The target is a SnoaL-like domain-containing protein.

Target sequence: MDERGARAIVEEMLRRQQAGDDTFLDELVAVDMVNHAAGPQGRSGLAWILRTIDHDLGPVTLGQHHLIGNGDTVAQHLTLHGTHRESTMPLLADVPPSGRPTSWTFIHIWRVADEIIVEHWACRDDMGLLEQVRG

Starting binder sequence: SFEEVKEKLLELSEKFAKTKAPWYYYLYYEFKAAKSMEEIREIYEKFKDQFLESFLKLMEEIIKEED

All structures and binding changes described here are computed predictions, not experimental observations.

## Step 1: Y29N

Against the starting design, the Y29N variant loses heavily on predicted affinity. Tyr29, on the binder's second helix, rests against target residues Leu25, Arg43, Ser44 and Ala47. With asparagine there, the binder has no reliable placement on the target. A short, polar amide probably cannot cover the surface that the aromatic ring spans. The starting design remains the parent sequence, the best design so far and the basis for the next swap.

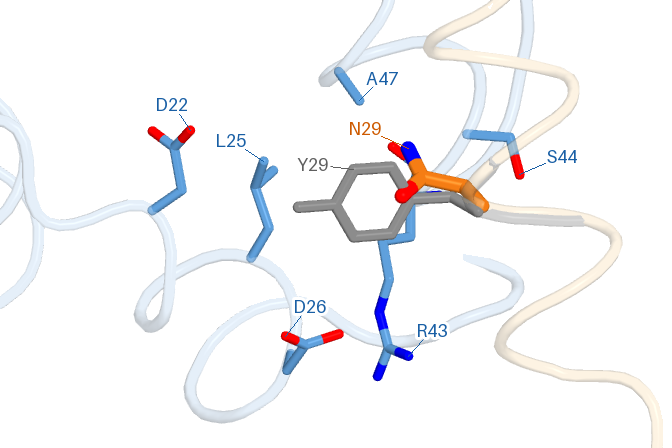
Y29N is overlaid on the parent's pose near target Asp22, Leu25, Asp26, Arg43, Ser44 and Ala47, with the old side chain gray, the new one orange and target residues blue. Each close-up shows one of several predicted models, with close polar atoms joined by dashes; the discussion ignores those that don't recur across predictions.

## Step 2: L10I, L27I, L52T

The variant carrying L10I, L27I and L52T, set against the parent sequence, is predicted to be a stronger binder. These positions lie in the binder's first helix, its second helix and a loop, respectively, and none keeps up a contact with the target before or after. The contacts do not explain the gain, and no single swap can be credited. All three are carried forward.

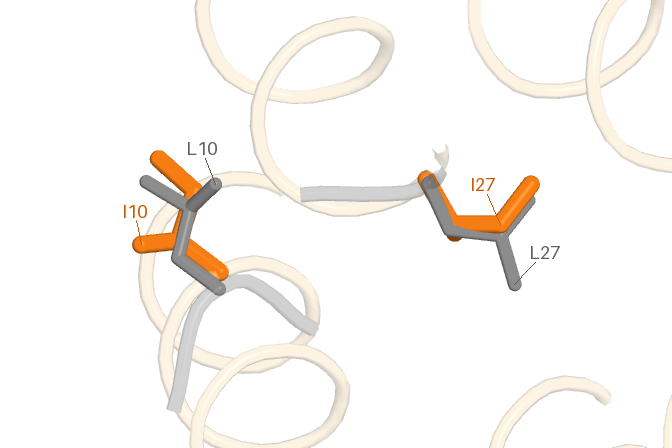
L10I and L27I are shown, with no target residue near enough to draw.

## Step 3: Y25W, Y26H, E30L, K32H

For Y25W, Y26H, E30L and K32H together, the prediction is sharply reduced binding. On the parent's second helix, Tyr25 lies against target Arg51, and Tyr26 against target Ser44, Gly45 and Trp48. Binder Glu30 hydrogen-bonds to target Ser44, while binder Lys32 forms a salt bridge with target Asp26.

The variant has no dependable bound arrangement and is dropped. Leucine's side chain cannot hydrogen-bond, and a mostly neutral histidine is a poor substitute for lysine's charge, but the two ring changes may matter as much.

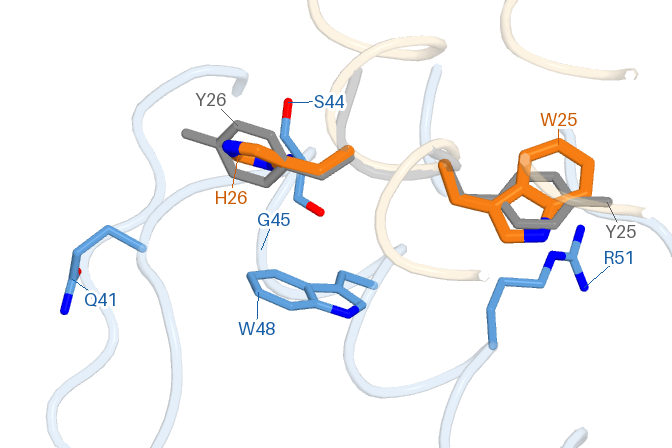
Y26H and Y25W are overlaid on the parent's pose beside target Gln41, Ser44, Gly45, Trp48 and Arg51.

## Step 4: W23F, Y25F, Y26F, A33L

When W23F, Y25F, Y26F and A33L are introduced into the parent sequence, modelled binding is greatly weakened. In the parent, Trp23 and Tyr26 both meet target Trp48, Tyr25 meets target Arg51, and Ala33, further along the same helix, touches target Val31. The swaps strip polar groups from three rings and enlarge the alanine, and the binder's position becomes uncertain. Either kind of change could be responsible, and the set is discarded.

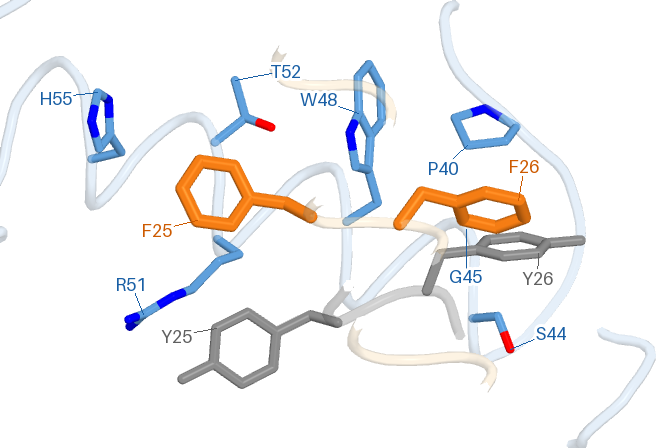
Y26F and Y25F appear with target Pro40, Ser44, Gly45, Trp48, Arg51, Thr52 and His55.

## Step 5: K46D

With K46D, predicted affinity goes down. Position 46 is in the binder's third helix, where neither lysine nor aspartate has a lasting contact with the target, so the cause is probably indirect. Aspartate reverses the charge and is a poorer helix former, either of which might unsettle the binder. Lys46 stays.

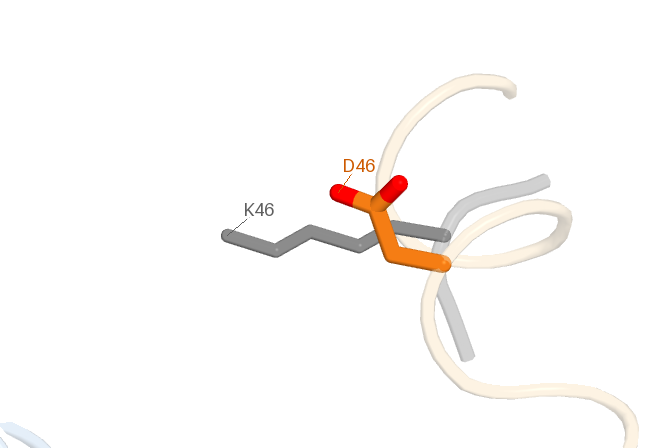
K46D is shown, with no target residue within drawing range.

## Step 6: Y25H

The Y25H form of the binder is expected to grip the target far less tightly. Binder Tyr25 lies against target Arg51, and with histidine no convincing complex emerges. An electron-rich phenol ring suits arginine's flat, positively charged group, whereas the smaller, more polar imidazole plausibly offers less of that attraction. The parent sequence keeps Tyr25.

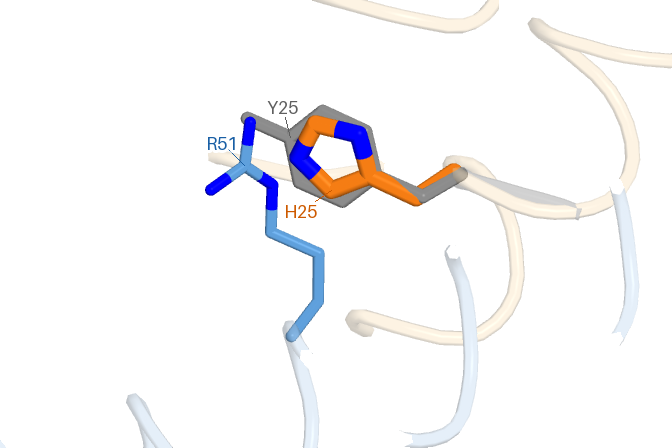
Y25H is superimposed on the parent's pose next to target Arg51.

## Step 7: W23F, F31A, S54E, D67S

Against the parent sequence, the variant with W23F, F31A, S54E and D67S wins on predicted affinity. Binder Phe23 sits against target Trp48 as Trp23 did, so a smaller ring can serve this contact. The other positions, 31 in the second helix, 54 in the fourth and 67 at the chain's end, have no regular target partner in either form.

The gain cannot be assigned to one swap, and all four enter the parent sequence. W23F also appears in step 4, a reminder that a losing combination need not rule out each of its members.

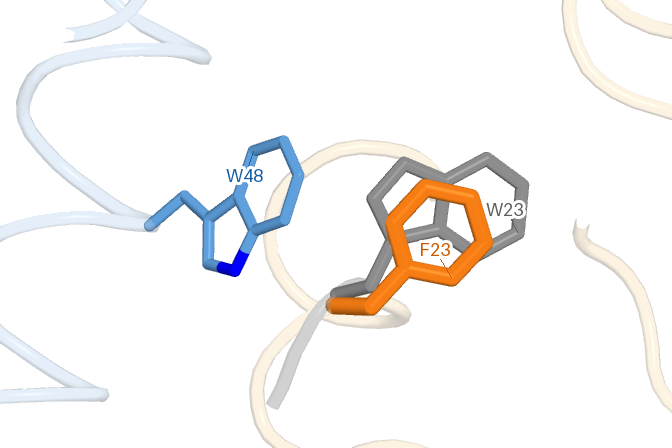
W23F is shown beside target Trp48.

## Step 8: F23Y

The F23Y variant, set against the parent sequence, is a much weaker binder in the prediction. Where binder Phe23 meets target Trp48, adding a hydroxyl is enough to leave the docking in doubt. Bulk alone is an unlikely cause, since the larger tryptophan is accommodated in earlier designs. The hydroxyl may instead land where it loses water without finding a hydrogen-bond partner. Phe23 is retained.

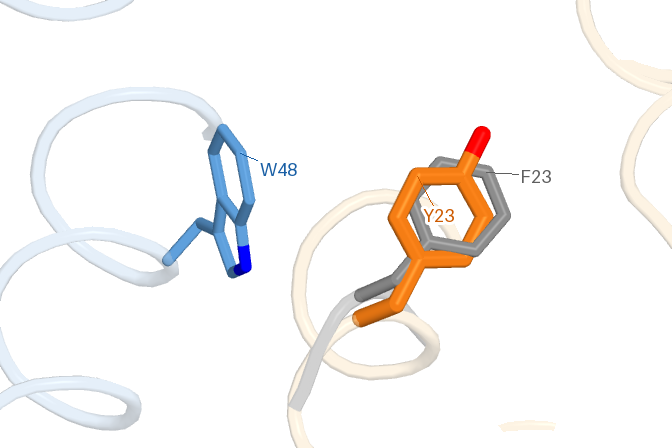
F23Y is shown beside target Trp48.

## Step 9: Y29L

For Y29L, the prediction is a large reduction in binding. Binder Tyr29 reaches target Leu25, Arg43, Ser44 and Ala47, whereas the leucine variant finds no well-defined seat. Since leucine fares badly as asparagine does, hydrophobic character alone seems insufficient. The site may need tyrosine's length, flat face or hydroxyl, and Tyr29 stays.

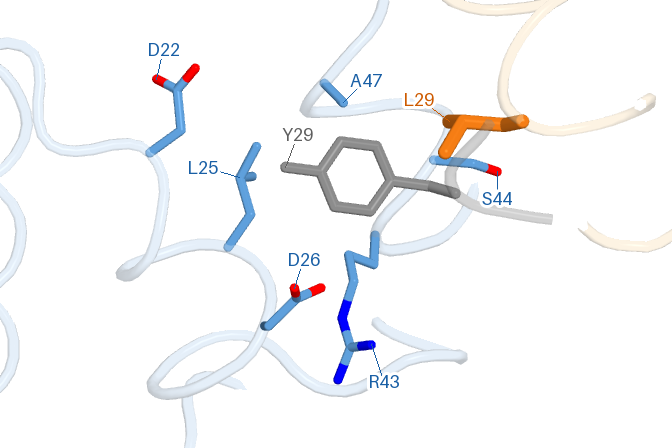
Y29L appears among target Asp22, Leu25, Asp26, Arg43, Ser44 and Ala47.

## Step 10: K64E

When K64E is introduced into the parent sequence, predicted binding is left essentially unchanged. This position, late in the binder's fourth helix, does not consistently engage the target with either side chain. That may be why it tolerates a charge reversal, although step 5 shows that lack of contact is no guarantee. The swap is not adopted.

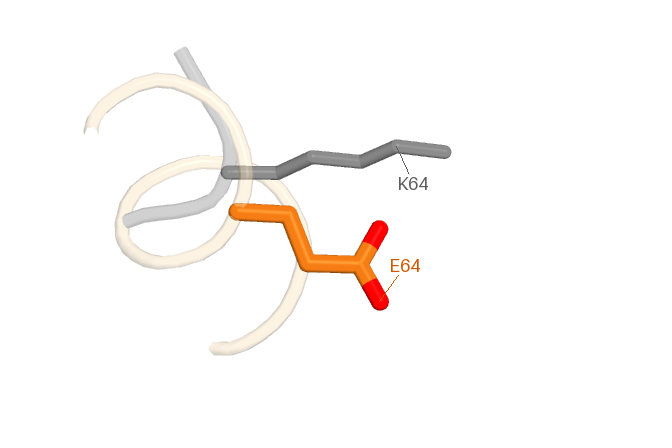
K64E is shown, with no target residue close enough to include.

## Step 11: Y29D

With Y29D, computed affinity falls steeply. The binder loses the ring that covers target Leu25, Arg43, Ser44 and Ala47, and no trustworthy bound structure remains. Aspartate might seem a partner for target Arg43, but it is short, and target Asp22 and Asp26 nearby could repel it. Loss of the tyrosine is the simplest reading, because neutral replacements also fare badly. The parent sequence is unchanged.

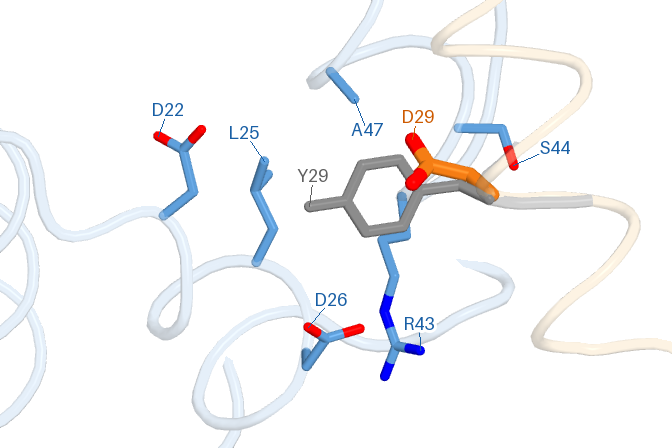
Y29D is overlaid on the parent's pose among target Asp22, Leu25, Asp26, Arg43, Ser44 and Ala47.

## Step 12: P22A, Y25F, Y29R

The form carrying P22A, Y25F and Y29R is predicted to hold the target much less tightly. In the parent, Pro22 nestles against target Arg51, Thr52 and His55, Tyr25 shares that arginine, and Tyr29 occupies the patch around target Ala47. The variant cannot be placed with confidence. Earlier steps make the loss of Tyr29 a likely contributor, though the three effects are not separated. None of the swaps is kept.

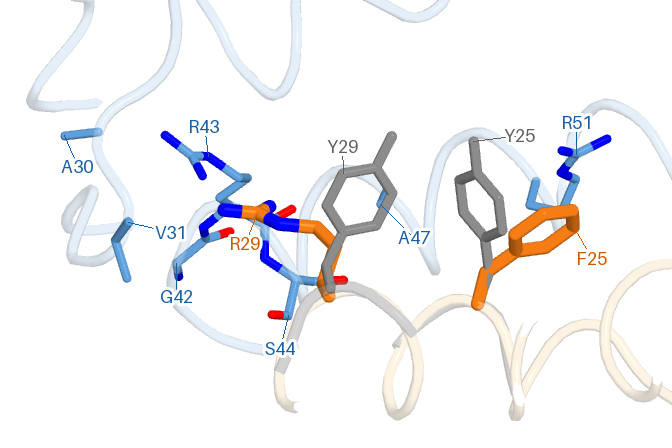
Y29R and Y25F are overlaid on the parent's pose, with target residues including Val31, Arg43, Ser44, Ala47 and Arg51.

## Step 13: A17G

Against the parent sequence, the A17G variant comes out ahead on predicted affinity. Position 17, in the binder's first helix, makes no persistent target contact as alanine or glycine, so the contacts offer no explanation. Glycine usually costs helix stability, but its flexibility might allow a useful backbone adjustment here. Gly17 is carried forward.

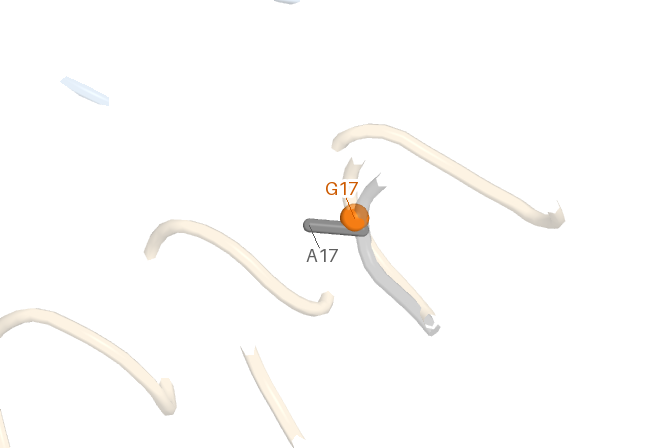
A17G is shown, with no target residue near enough to draw.

## Step 14: A33M

The A33M variant, compared with the parent sequence, is modelled as a far weaker binder. The methyl group of binder Ala33 touches target Val31, and with methionine the binding geometry is unresolved. The longer side chain probably crowds a close fit, which would also agree with the loss in the step 4 set containing A33L. Ala33 remains.

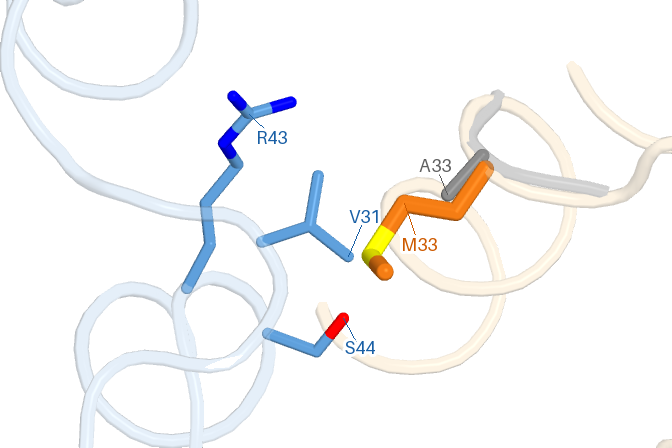
A33M is superimposed on the parent's pose near target Val31, Arg43 and Ser44.

## Step 15: Y28L

For Y28L, the prediction is enhanced binding. Although it neighbours Tyr29 on the binder's second helix, position 28 has no sustained contact with the target before or after the swap. Leucine favors helices and might help support this one, but the contacts do not establish a cause. Leu28 joins the parent sequence.

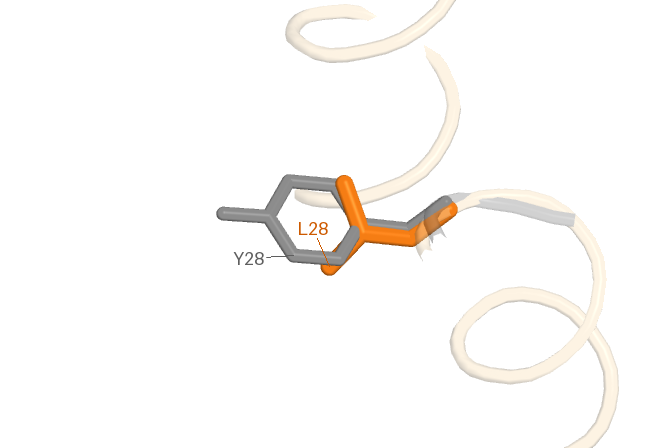
Y28L is shown, with no target residue within drawing range.

## Step 16: P22G

When P22G is introduced into the parent sequence, predicted binding is severely weakened. Pro22, early in the binder's second helix, fits against target Arg51, Thr52 and His55, whereas glycine only grazes target Trp48, Arg51 and Thr52. The backbones of binder Gly17 and Lys18 gain hydrogen bonds to target Arg51, but these do not make up the loss. Proline probably supplies both contact surface and rigidity, and it is retained.

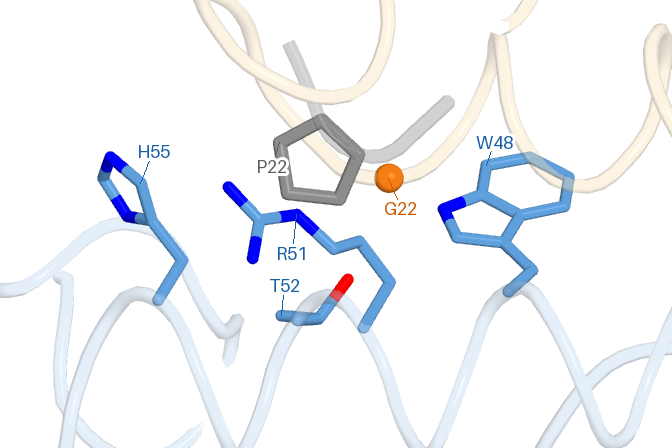
P22G appears with target Trp48, Arg51, Thr52 and His55.

## Step 17: A21S, I40L, L56K

With A21S, I40L and L56K, computed affinity stays about level. The swaps fall in a binder loop, the third helix and the fourth helix, respectively. Neither the old nor the new residues maintain contact with the target, which fits a neutral result, though opposing effects could cancel. The parent sequence stands.

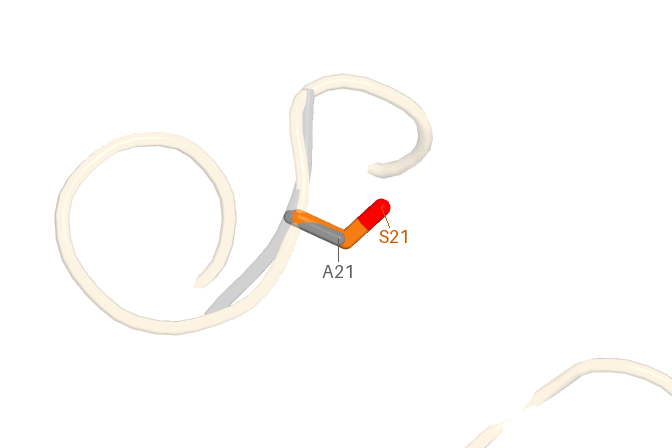
A21S is shown, with no target residue close enough to include.

## Step 18: F23V, Y26L, E30N, K32H

The form bearing F23V, Y26L, E30N and K32H is expected to grip the target far more loosely. In the parent, Phe23 and Tyr26 both touch target Trp48, Glu30 holds target Ser44 through hydrogen bonding that also involves backbone, and Lys32 pairs with target Asp26. The swaps remove both rings and largely erase both charges, leaving no credible docked position. Any of these losses could contribute, and the set is dropped.

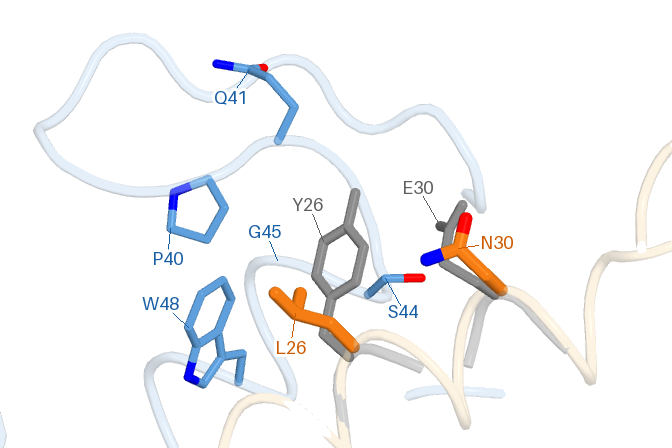
Y26L and E30N are overlaid on the parent's pose near target Pro40, Gln41, Ser44, Gly45 and Trp48.

## Step 19: P22A, F23Y, Y25R, E30A

Against the parent sequence, the variant with P22A, F23Y, Y25R and E30A loses by a wide margin on predicted affinity. The parent's Pro22 and Tyr25 meet target Arg51, its Phe23 meets target Trp48, and its Glu30 bonds to target Ser44. The variant's placement is unreliable. F23Y is already damaging alone, while Y25R may set like charges together and E30A removes a hydrogen-bonding side chain. None is adopted.

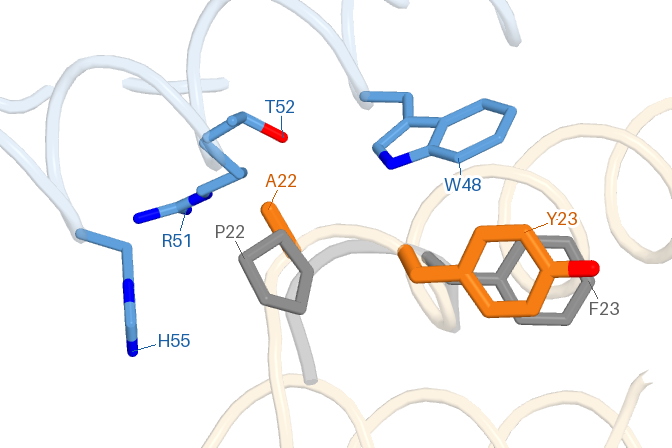
P22A and F23Y are overlaid on the parent's pose beside target Trp48, Arg51, Thr52 and His55.

## The resulting design

The best design is the one reached in step 15, carrying L10I, A17G, W23F, L27I, Y28L, F31A, L52T, S54E and D67S. It is predicted to bind far better than the starting design, and its interface is modelled with confidence.

Final binder sequence: SFEEVKEKLIELSEKFGKTKAPFYYYILYEAKAAKSMEEIREIYEKFKDQFTEEFLKLMEEIIKEES

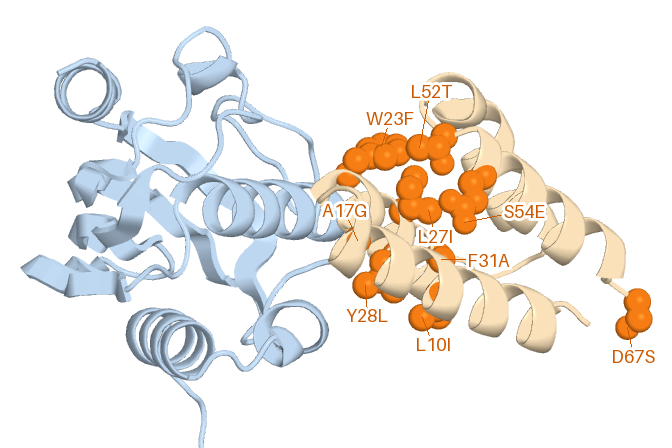
The whole final complex shows the target in pale blue and the binder in pale orange, with side chains that differ from the start as orange spheres.

## What the target asks of a binder

The predictions favor an interface carried by the binder's second helix. At one end, they favor a rigid Pro22 against target Arg51, Thr52 and His55, a Tyr25 ring on that same arginine, and phenylalanine or tryptophan at binder position 23 against target Trp48. Further along, they favor Tyr29 across target Leu25, Arg43, Ser44 and Ala47, and a small Ala33 at target Val31.

Binder Tyr26 supplies a ring for target Ser44, Gly45 and Trp48, binder Glu30 a hydrogen-bond partner for target Ser44, and binder Lys32 a positive charge for target Asp26. These seem worth keeping, although they are only ever changed alongside other residues.

The predictions disfavor glycine at binder position 22, tyrosine at 23, histidine at 25, smaller non-aromatic residues at 29, methionine at 33 and, away from the interface, aspartate at 46. The favored designs preserve the contacts of the second helix and differ mostly at positions that do not engage the target.